# Mutations in an antibody Fv against a YgiT-type zinc finger

The target was a bacterial YgiT-type zinc finger: MLVDQLDEIVCDACSYPQARIRLMTRTYGRGEDLLVVENVPVISCPHCGTSYLTAETMRKLDYIKQERKALTVTRPVKVAAFS

Starting Fv, numbered sequentially along each chain: VH: QVQLQQSGPRLVRPSQTLSLTCAISGDSRLILLSYISWIRQSPSRGLEWLGRTDPLPGHSNDYAVSVKSRITVNPDTSRNQFTLQLNSVTPEDTALYYCARSSSIVHPSVFYYWGQGTLVTVSS VL: QSALTQPASVSGSPGQSITISCTGTSSDIGGYNDVSWYQQHPDKAPKVLLYDVSKRPSGVSSRFSGSKSGNTASLTISGLQAEDQADYHCSSRASSNTFVFGGGTKLTVL

Here is the predicted structure of the unmutated complex.
Amino acid sequence: MLVDQLDEIVCDACSYPQARIRLMTRTYGRGEDLLVVENVPVISCPHCGTSYLTAETMRKLDYIKQERKALTVTRPVKVAAFS
Amino acid sequence: QVQLQQSGPRLVRPSQTLSLTCAISGDSRLILLSYISWIRQSPSRGLEWLGRTDPLPGHSNDYAVSVKSRITVNPDTSRNQFTLQLNSVTPEDTALYYCARSSSIVHPSVFYYWGQGTLVTVSS
Amino acid sequence: QSALTQPASVSGSPGQSITISCTGTSSDIGGYNDVSWYQQHPDKAPKVLLYDVSKRPSGVSSRFSGSKSGNTASLTISGLQAEDQADYHCSSRASSNTFVFGGGTKLTVL
Repeated sequence: MLVDQLDEIVCDACSYPQARIRLMTRTYGRGEDLLVVENVPVISCPHCGTSYLTAETMRKLDYIKQERKALTVTRPVKVAAFS
Repeated sequence: QVQLQQSGPRLVRPSQTLSLTCAISGDSRLILLSYISWIRQSPSRGLEWLGRTDPLPGHSNDYAVSVKSRITVNPDTSRNQFTLQLNSVTPEDTALYYCARSSSIVHPSVFYYWGQGTLVTVSS
Repeated sequence: QSALTQPASVSGSPGQSITISCTGTSSDIGGYNDVSWYQQHPDKAPKVLLYDVSKRPSGVSSRFSGSKSGNTASLTISGLQAEDQADYHCSSRASSNTFVFGGGTKLTVL
């Protein structure tokens, strides 16, 4: 899930100048309200190990959550449970 | 290595639509992490930011107030291409047109990569 | 008219320091730290020198420095060299989602 890095990113936590971008899948909610967002860019610092979302990414996620009927497609999902 | 390659006509008549294309070479997922801006340059006005394409579905593009009524920018994600359309051009739109890439997630105000430029002349 | 005001030209001799100003308003330079500087040699695209007022990308000489006070940003080039002869452009965020440039400054190295 590593993306070729084109931009210089300074880690917000430790100031390491070469933080990286990883594209990750994030899930929100549960059951019938489950929302899956693919390709979310996460800042990952190889120096201190922290991971975080930028404010720009958080705003885009909030927009997707608000507009989920217009911006999402429905797919069947296999569900397993320990019971 | 990221490269932005521009194409489009060099001569456009007044009142017509100016159309330019910017293609990104490199990682095919670059569109998810990119704003592509259009910036033009003339001797009388210097550099002028015109607008940018946000590749996310449902998001609006951003435009400079001076051209907002005449401009459209569009991504073509299947071809890693971005287009500029500027309607109803006049000789005042004669300029060297650049596309430029910034990150959509970190420093969107920093234009790190620039295309080679396309000189567009608007005249009869 | 450009949104940000720069001097049309500046000059200096090798080894000297020069400063290029970029003046805007409280709606751009005064309101945001998203201020960048670009160097442009003849027939070339601009290349970023500084971002966020004073930060240098990798590969940019420490001879280039930046600052901002109120509505004015400044680029300082110390130890002036012949290769610094170029046009210099400032830029700033002008709203949450728009950007502006200065009119450009031609630097002549004497």

All structures and effects on binding described here were computed, and are best read as plausible estimates rather than measurements.

## Trial 1: heavy L32->S

Heavy L32, which rested against target N39 from CDR-H1, was changed to serine. The mutation was predicted to be tolerated, and the starting design remained the template, the best design so far. The serine made no lasting target contact, suggesting that the leucine's packing had contributed little.

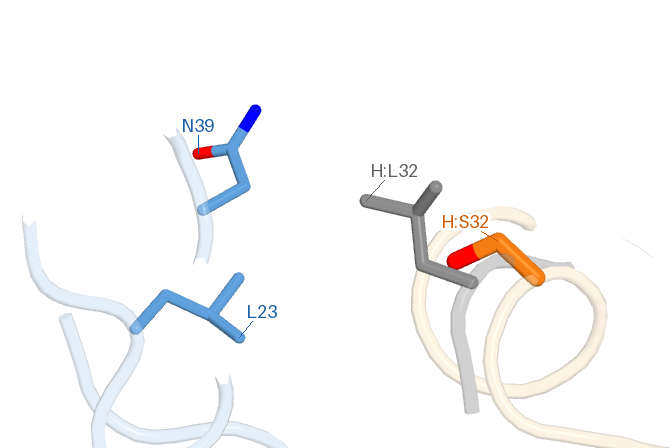
Heavy L32->S beside target L23 and N39, with the old side chain gray, the new one orange and target residues blue. Dashes in these pictures mark polar contacts in a single prediction; the discussion ignores those that don't recur across predictions.

## Trial 2: heavy R101->Y, light R56->Y and light S58->H

Heavy R101 and light R56 became tyrosines, and light S58 became histidine. Heavy R101 in CDR-H3 had lain against target L6 and formed a salt bridge with target D7. In CDR-L2, light R56 had grazed target E8, while light S58 had hydrogen-bonded to it through both backbone and side chain.

The calculation disfavored the combination, which was dropped. The Fv could not be placed reliably on the target. Removing positive charges and a hydroxyl near acidic residues may have been costly, but no single mutation could be blamed.

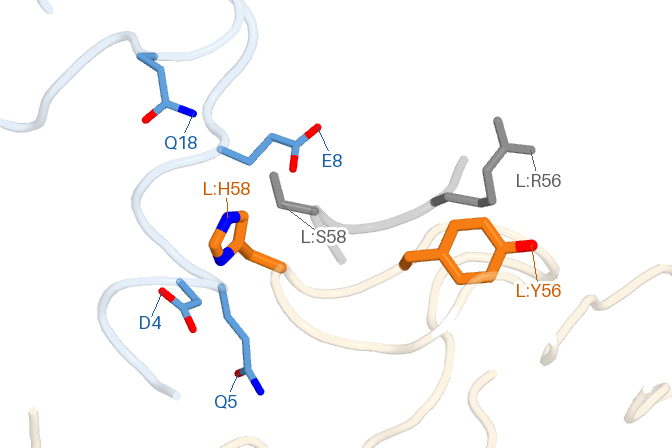
Light S58->H and R56->Y with target D4, Q5, E8 and Q18.

## Trial 3: heavy S104->E

Glutamate replaced heavy S104, a CDR-H3 residue in marginal contact with target E56 and K60. This was predicted to be severely damaging, and the template was kept. No dependable model of the complex emerged. The longer, acidic side chain may have crowded the interface or repelled target E56.

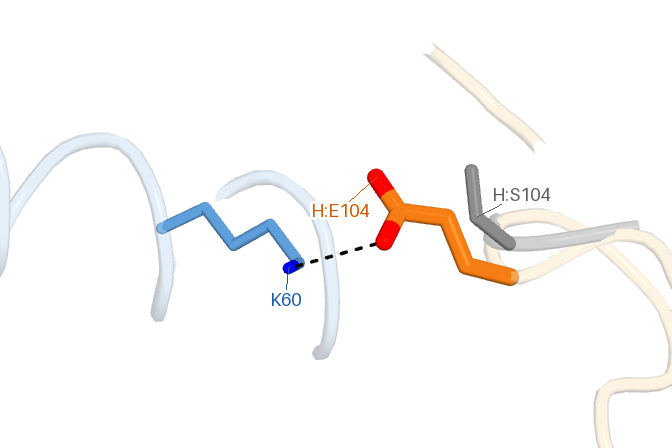
Heavy S104->E with target K60.

## Trial 4: light P57->R

Light P57 in CDR-L2, which only brushed target E8, was mutated to arginine. The calculation was indifferent, so the template did not change. Despite its complementary charge, the arginine also made only glancing contact with target E8, and light S58 lost a hydrogen bond to that residue.

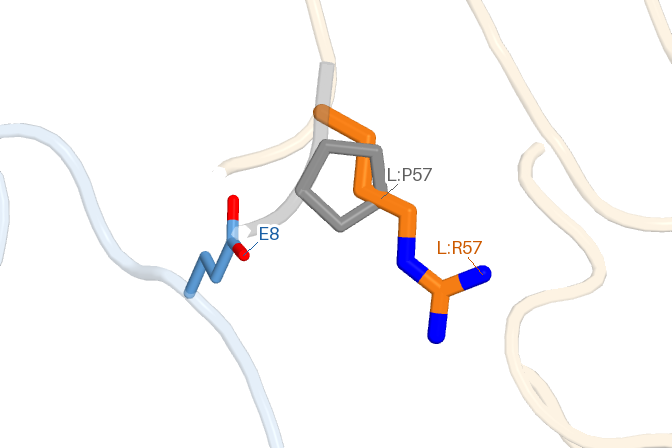
Light P57->R near target E8.

## Trial 5: heavy S103->Y

Heavy S103 in CDR-H3 lay just within reach of target D7 and was exchanged for tyrosine. The mutation was disfavored by the calculation and set aside. The binding geometry became uncertain, possibly because an aromatic ring needed more room than was available beside this target loop.

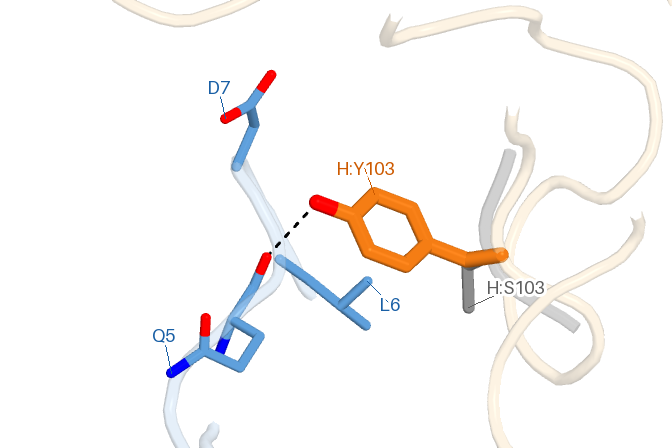
Heavy S103->Y with target Q5, L6 and D7.

## Trial 6: heavy G58->Y

Tyrosine was introduced in CDR-H2 at heavy G58, whose backbone had hydrogen-bonded to target Y63. Predicted to be tolerated without benefit, it was not carried forward. The ring lay against target K60 and I64, but the hydrogen bond disappeared and heavy L56 lost its contact with target K60. The gains and losses may have cancelled.

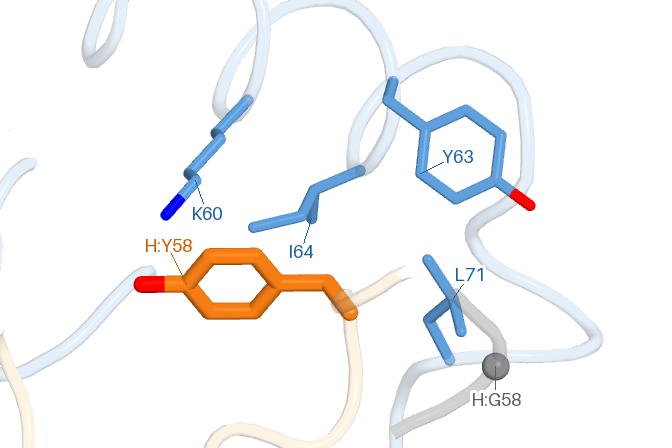
Heavy G58->Y with target K60, Y63, I64 and L71, the old binder superimposed on the new pose.

## Trial 7: heavy H59->F

The adjacent heavy H59, which leaned on target Y63, became phenylalanine. The calculation favored this mutation, and it entered the template. The new ring retained the contact with target Y63 and also reached K60 and I64 on the same helical face. A nonpolar ring probably suited this surface, including the hydrocarbon stem of the lysine, better than a polar imidazole did.

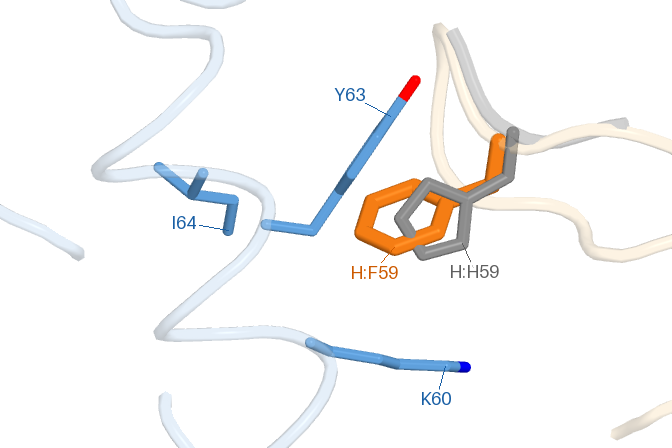
Heavy H59->F with target K60, Y63 and I64.

## Trial 8: heavy I105->H

Histidine replaced heavy I105 in CDR-H3, which had contacted target P41 and T54 and made a backbone hydrogen bond to the latter. The mutation was predicted to be damaging, so isoleucine stayed. Histidine preserved the hydrogen bond and sat against target I21 and P41, while heavy L30 gained contact with target D4. These contacts did not explain the decline, although burying a polar ring against a hydrophobic patch may have carried a penalty.

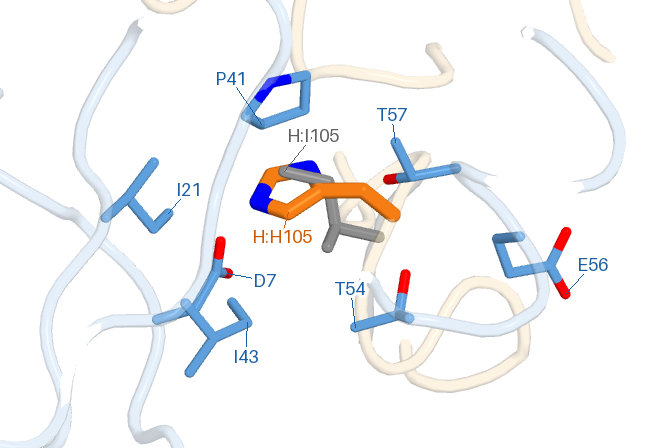
Heavy I105->H among target residues including I21, P41, I43 and T54.

## Trial 9: heavy S60->P

Heavy S60 in CDR-H2, which had no consistent target partner, was changed to proline. This was predicted to be advantageous, and it joined heavy H59->F in the template. The proline ring met target Y63, and elsewhere light R93 formed a salt bridge with target E56. The added packing may have helped, as may proline's restriction of backbone motion, which can hold a loop in a suitable shape.

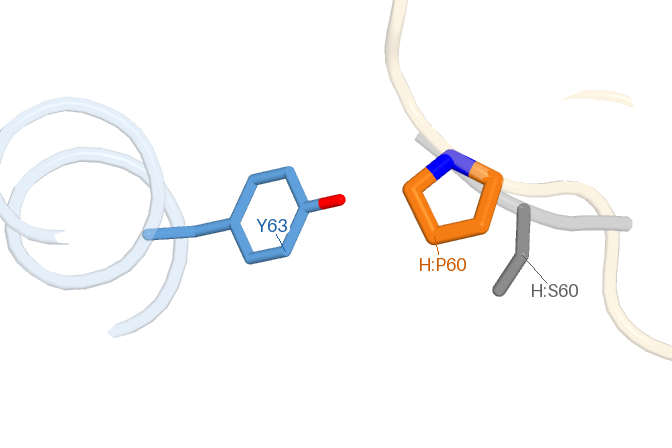
Heavy S60->P beside target Y63.

## Trial 10: heavy R29->K

Lysine took the place of heavy R29 in CDR-H1, which in this template skimmed target M1, L2 and V3. The calculation showed no clear preference, and arginine was retained. The lysine lay against target L23, heavy I105 reached target I21, and heavy R52 was no longer close to the like-charged target R59. These seemingly useful adjustments evidently amounted to little.

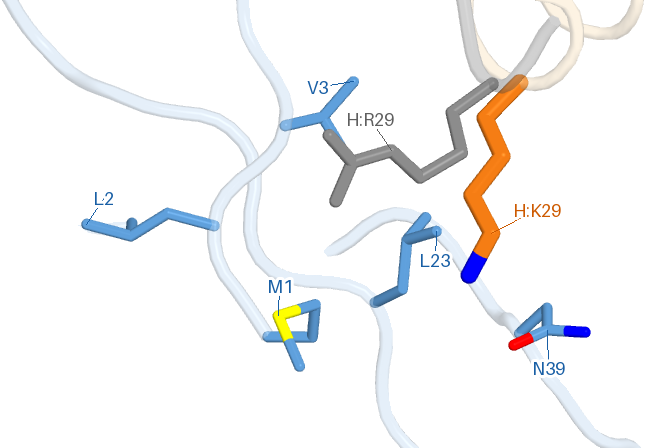
Heavy R29->K with target M1, L2, V3, L23 and N39.

## Trial 11: heavy Y112->N

Heavy Y112 in CDR-H3, in slight contact with target D7, was mutated to asparagine. The calculation disfavored the change, leaving the template as it was.

The asparagine touched target L6 and hydrogen-bonded to D7, but the Fv shifted on the target. Heavy V2 lost target L6, and heavy L30 moved from target V3 and L6 to D7. Light V48 now met target L6, and heavy Y35 hydrogen-bonded to target E56. The tyrosine's bulk may have supported the earlier arrangement, a role that the new contacts apparently did not replace.

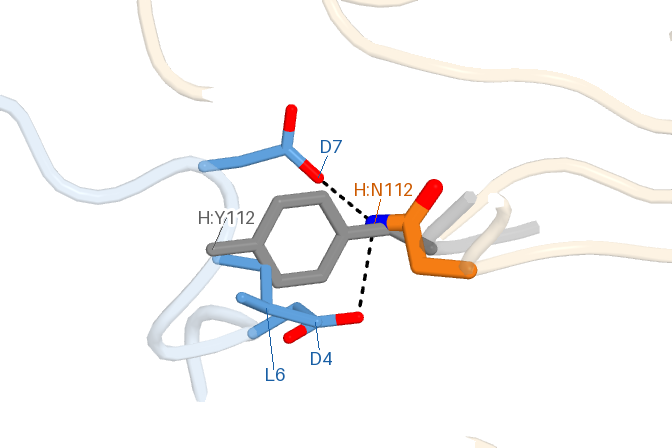
Heavy Y112->N with target D4, L6 and D7.

## Trial 12: heavy L56->I

Heavy L56 in CDR-H2, which lay along target K60, was swapped for its isomer isoleucine. The swap was predicted to be neutral and was not adopted. Isoleucine maintained the contact, while heavy F59 gained target L71 and heavy L30 lost target V3. Either aliphatic shape seemed adequate beside the lysine.

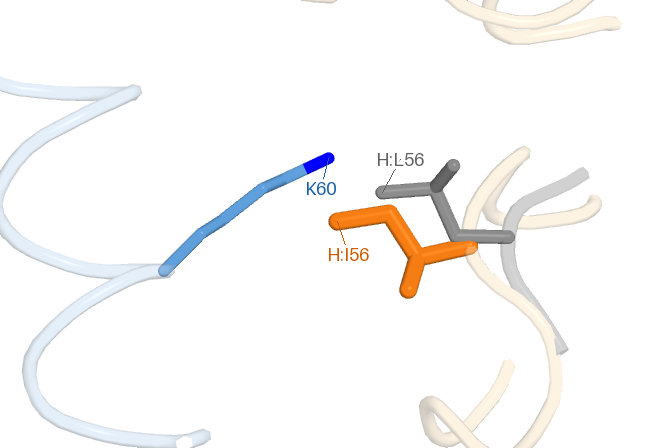
Heavy L56->I beside target K60.

## Trial 13: heavy L30->S, heavy I105->V and light R93->S

Heavy L30 and light R93 became serines, and heavy I105 became valine. Heavy L30 in CDR-H1 had contacted target V3 and L6, and light R93 in CDR-L3 had formed the salt bridge with target E56. Heavy I105 had rested on target P41 and T54, with a backbone hydrogen bond to the latter.

Together the mutations were predicted to be advantageous, and all three passed into the template. Heavy V105 kept the hydrogen bond and fitted against target I21 and P41. Heavy S30 only grazed target V3, D4 and Q5, and light S93 had no persistent partner. Heavy Y35 now lay against target E56 and K60 and hydrogen-bonded to the glutamate. Meanwhile, heavy V2 and Y113 lost their interactions with target L6, and heavy R101 lost its salt bridge to target D7.

The smaller side chains may have let the Fv settle against the helical surface, although their separate effects were unresolved. Valine had the same partners as the histidine of trial 8, consistent with side-chain chemistry mattering more here than contact alone.

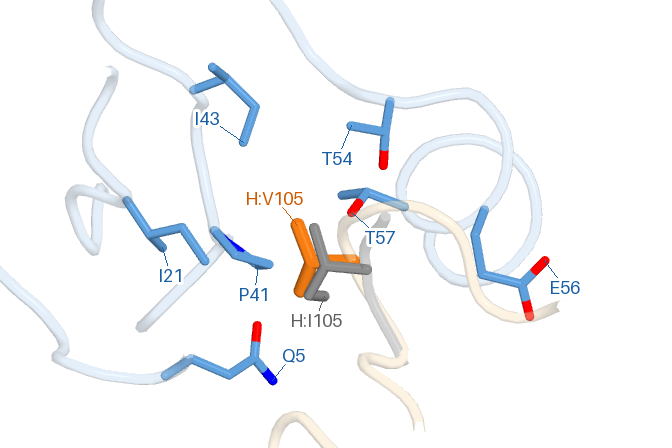
Heavy I105->V among target residues including I21, P41, I43 and T54.

## Trial 14: heavy L33->I

Isoleucine replaced heavy L33 in CDR-H1, which had touched target V3 and P41 and made a backbone hydrogen bond to target Q5. The mutation was predicted to be tolerated, and the template kept leucine. Isoleucine added target I21 to its packing partners but gave up the hydrogen bond. Heavy L32 and V105 gained target N39 and T54, respectively, whereas heavy Y35 disengaged from target E56. The exchange appeared roughly even.

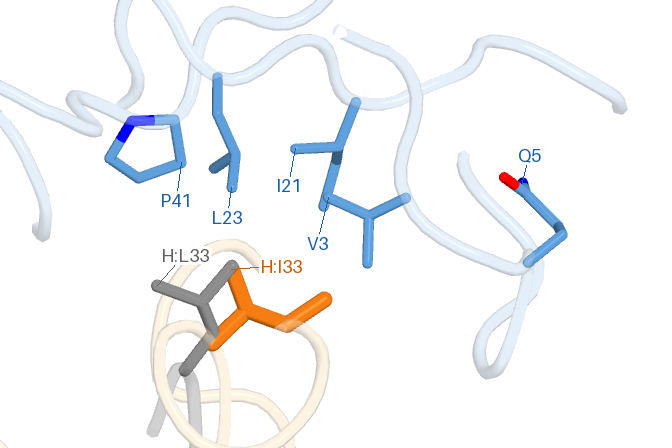
Heavy L33->I with target V3, Q5, I21, L23 and P41.

## Trial 15: heavy R29->D, heavy L56->W and heavy P108->K

Heavy R29, L56 and P108 became aspartate, tryptophan and lysine, respectively. The arginine had brushed target L2, the leucine had lain along target K60, and the proline, in CDR-H3, had just reached target E56.

The calculation strongly disfavored this set, and it was discarded. The Fv moved, with heavy D29 meeting target L23, heavy L32 meeting target N39, and heavy K108 packing against target E56 in a salt bridge. Heavy W56 found no stable contact. Tryptophan may have been too large for a site that accepted leucine and isoleucine, but either of the other mutations could also have been responsible.

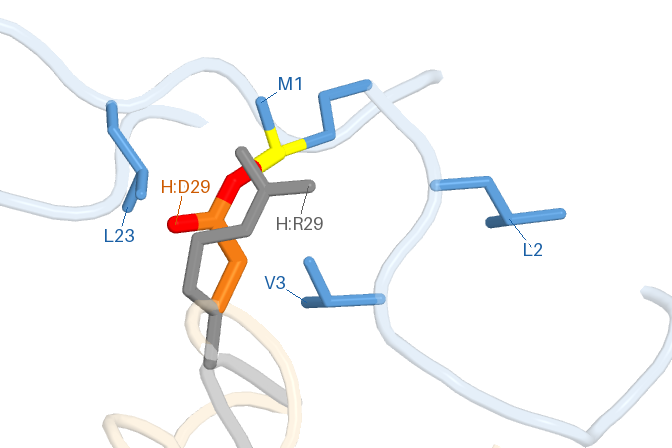
Heavy R29->D with target M1, L2, V3 and L23.

## Heavy L30->S, H59->F, S60->P and I105->V with light R93->S

The template from trial 13 was the best design overall, and the calculation favored it over the starting Fv by a wide margin.

Final sequences: VH: QVQLQQSGPRLVRPSQTLSLTCAISGDSRSILLSYISWIRQSPSRGLEWLGRTDPLPGFPNDYAVSVKSRITVNPDTSRNQFTLQLNSVTPEDTALYYCARSSSVVHPSVFYYWGQGTLVTVSS VL: QSALTQPASVSGSPGQSITISCTGTSSDIGGYNDVSWYQQHPDKAPKVLLYDVSKRPSGVSSRFSGSKSGNTASLTISGLQAEDQADYHCSSSASSNTFVFGGGTKLTVL

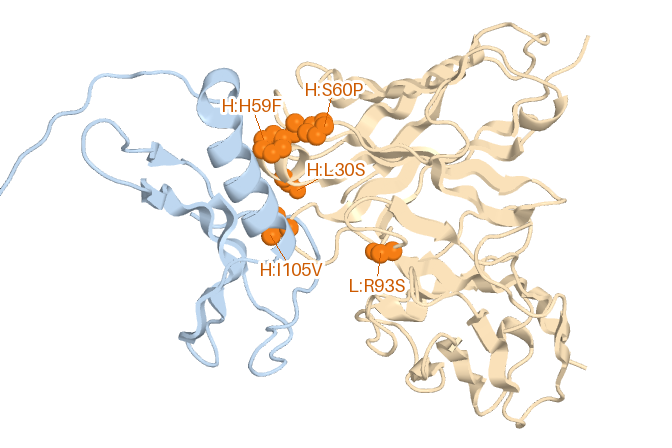
The whole final complex, with the target pale blue, the binder pale orange and side chains differing from the start as orange spheres.

The predictions favored nonpolar coverage of the target's helical face, most clearly by phenylalanine at heavy 59, against target K60, Y63, I64 and L71, and proline at heavy 60, against target Y63. A medium aliphatic residue at heavy 56 flanked target K60. Polar partners completed this region in the model, though none was varied: heavy D54 paired with target K60, and heavy R52 and Y35 engaged target E56.

At the hydrophobic patch around target I21 and P41, the favored designs carried aliphatic residues at heavy 33 and 105, with the backbone of the latter bonded to target T54. The target's N-terminal loop was met by heavy S103 at Q5, heavy Y112 at L6, light S58 at E8 and heavy V106 at I9.

The predictions argued against tyrosine at heavy 103, glutamate at heavy 104, histidine at heavy 105 and asparagine at heavy 112, preferring small serines at the first two positions, an aliphatic residue at the third and tyrosine at the last. They also disfavored the variants that shifted the Fv on the target, even when these gained a hydrogen bond or salt bridge.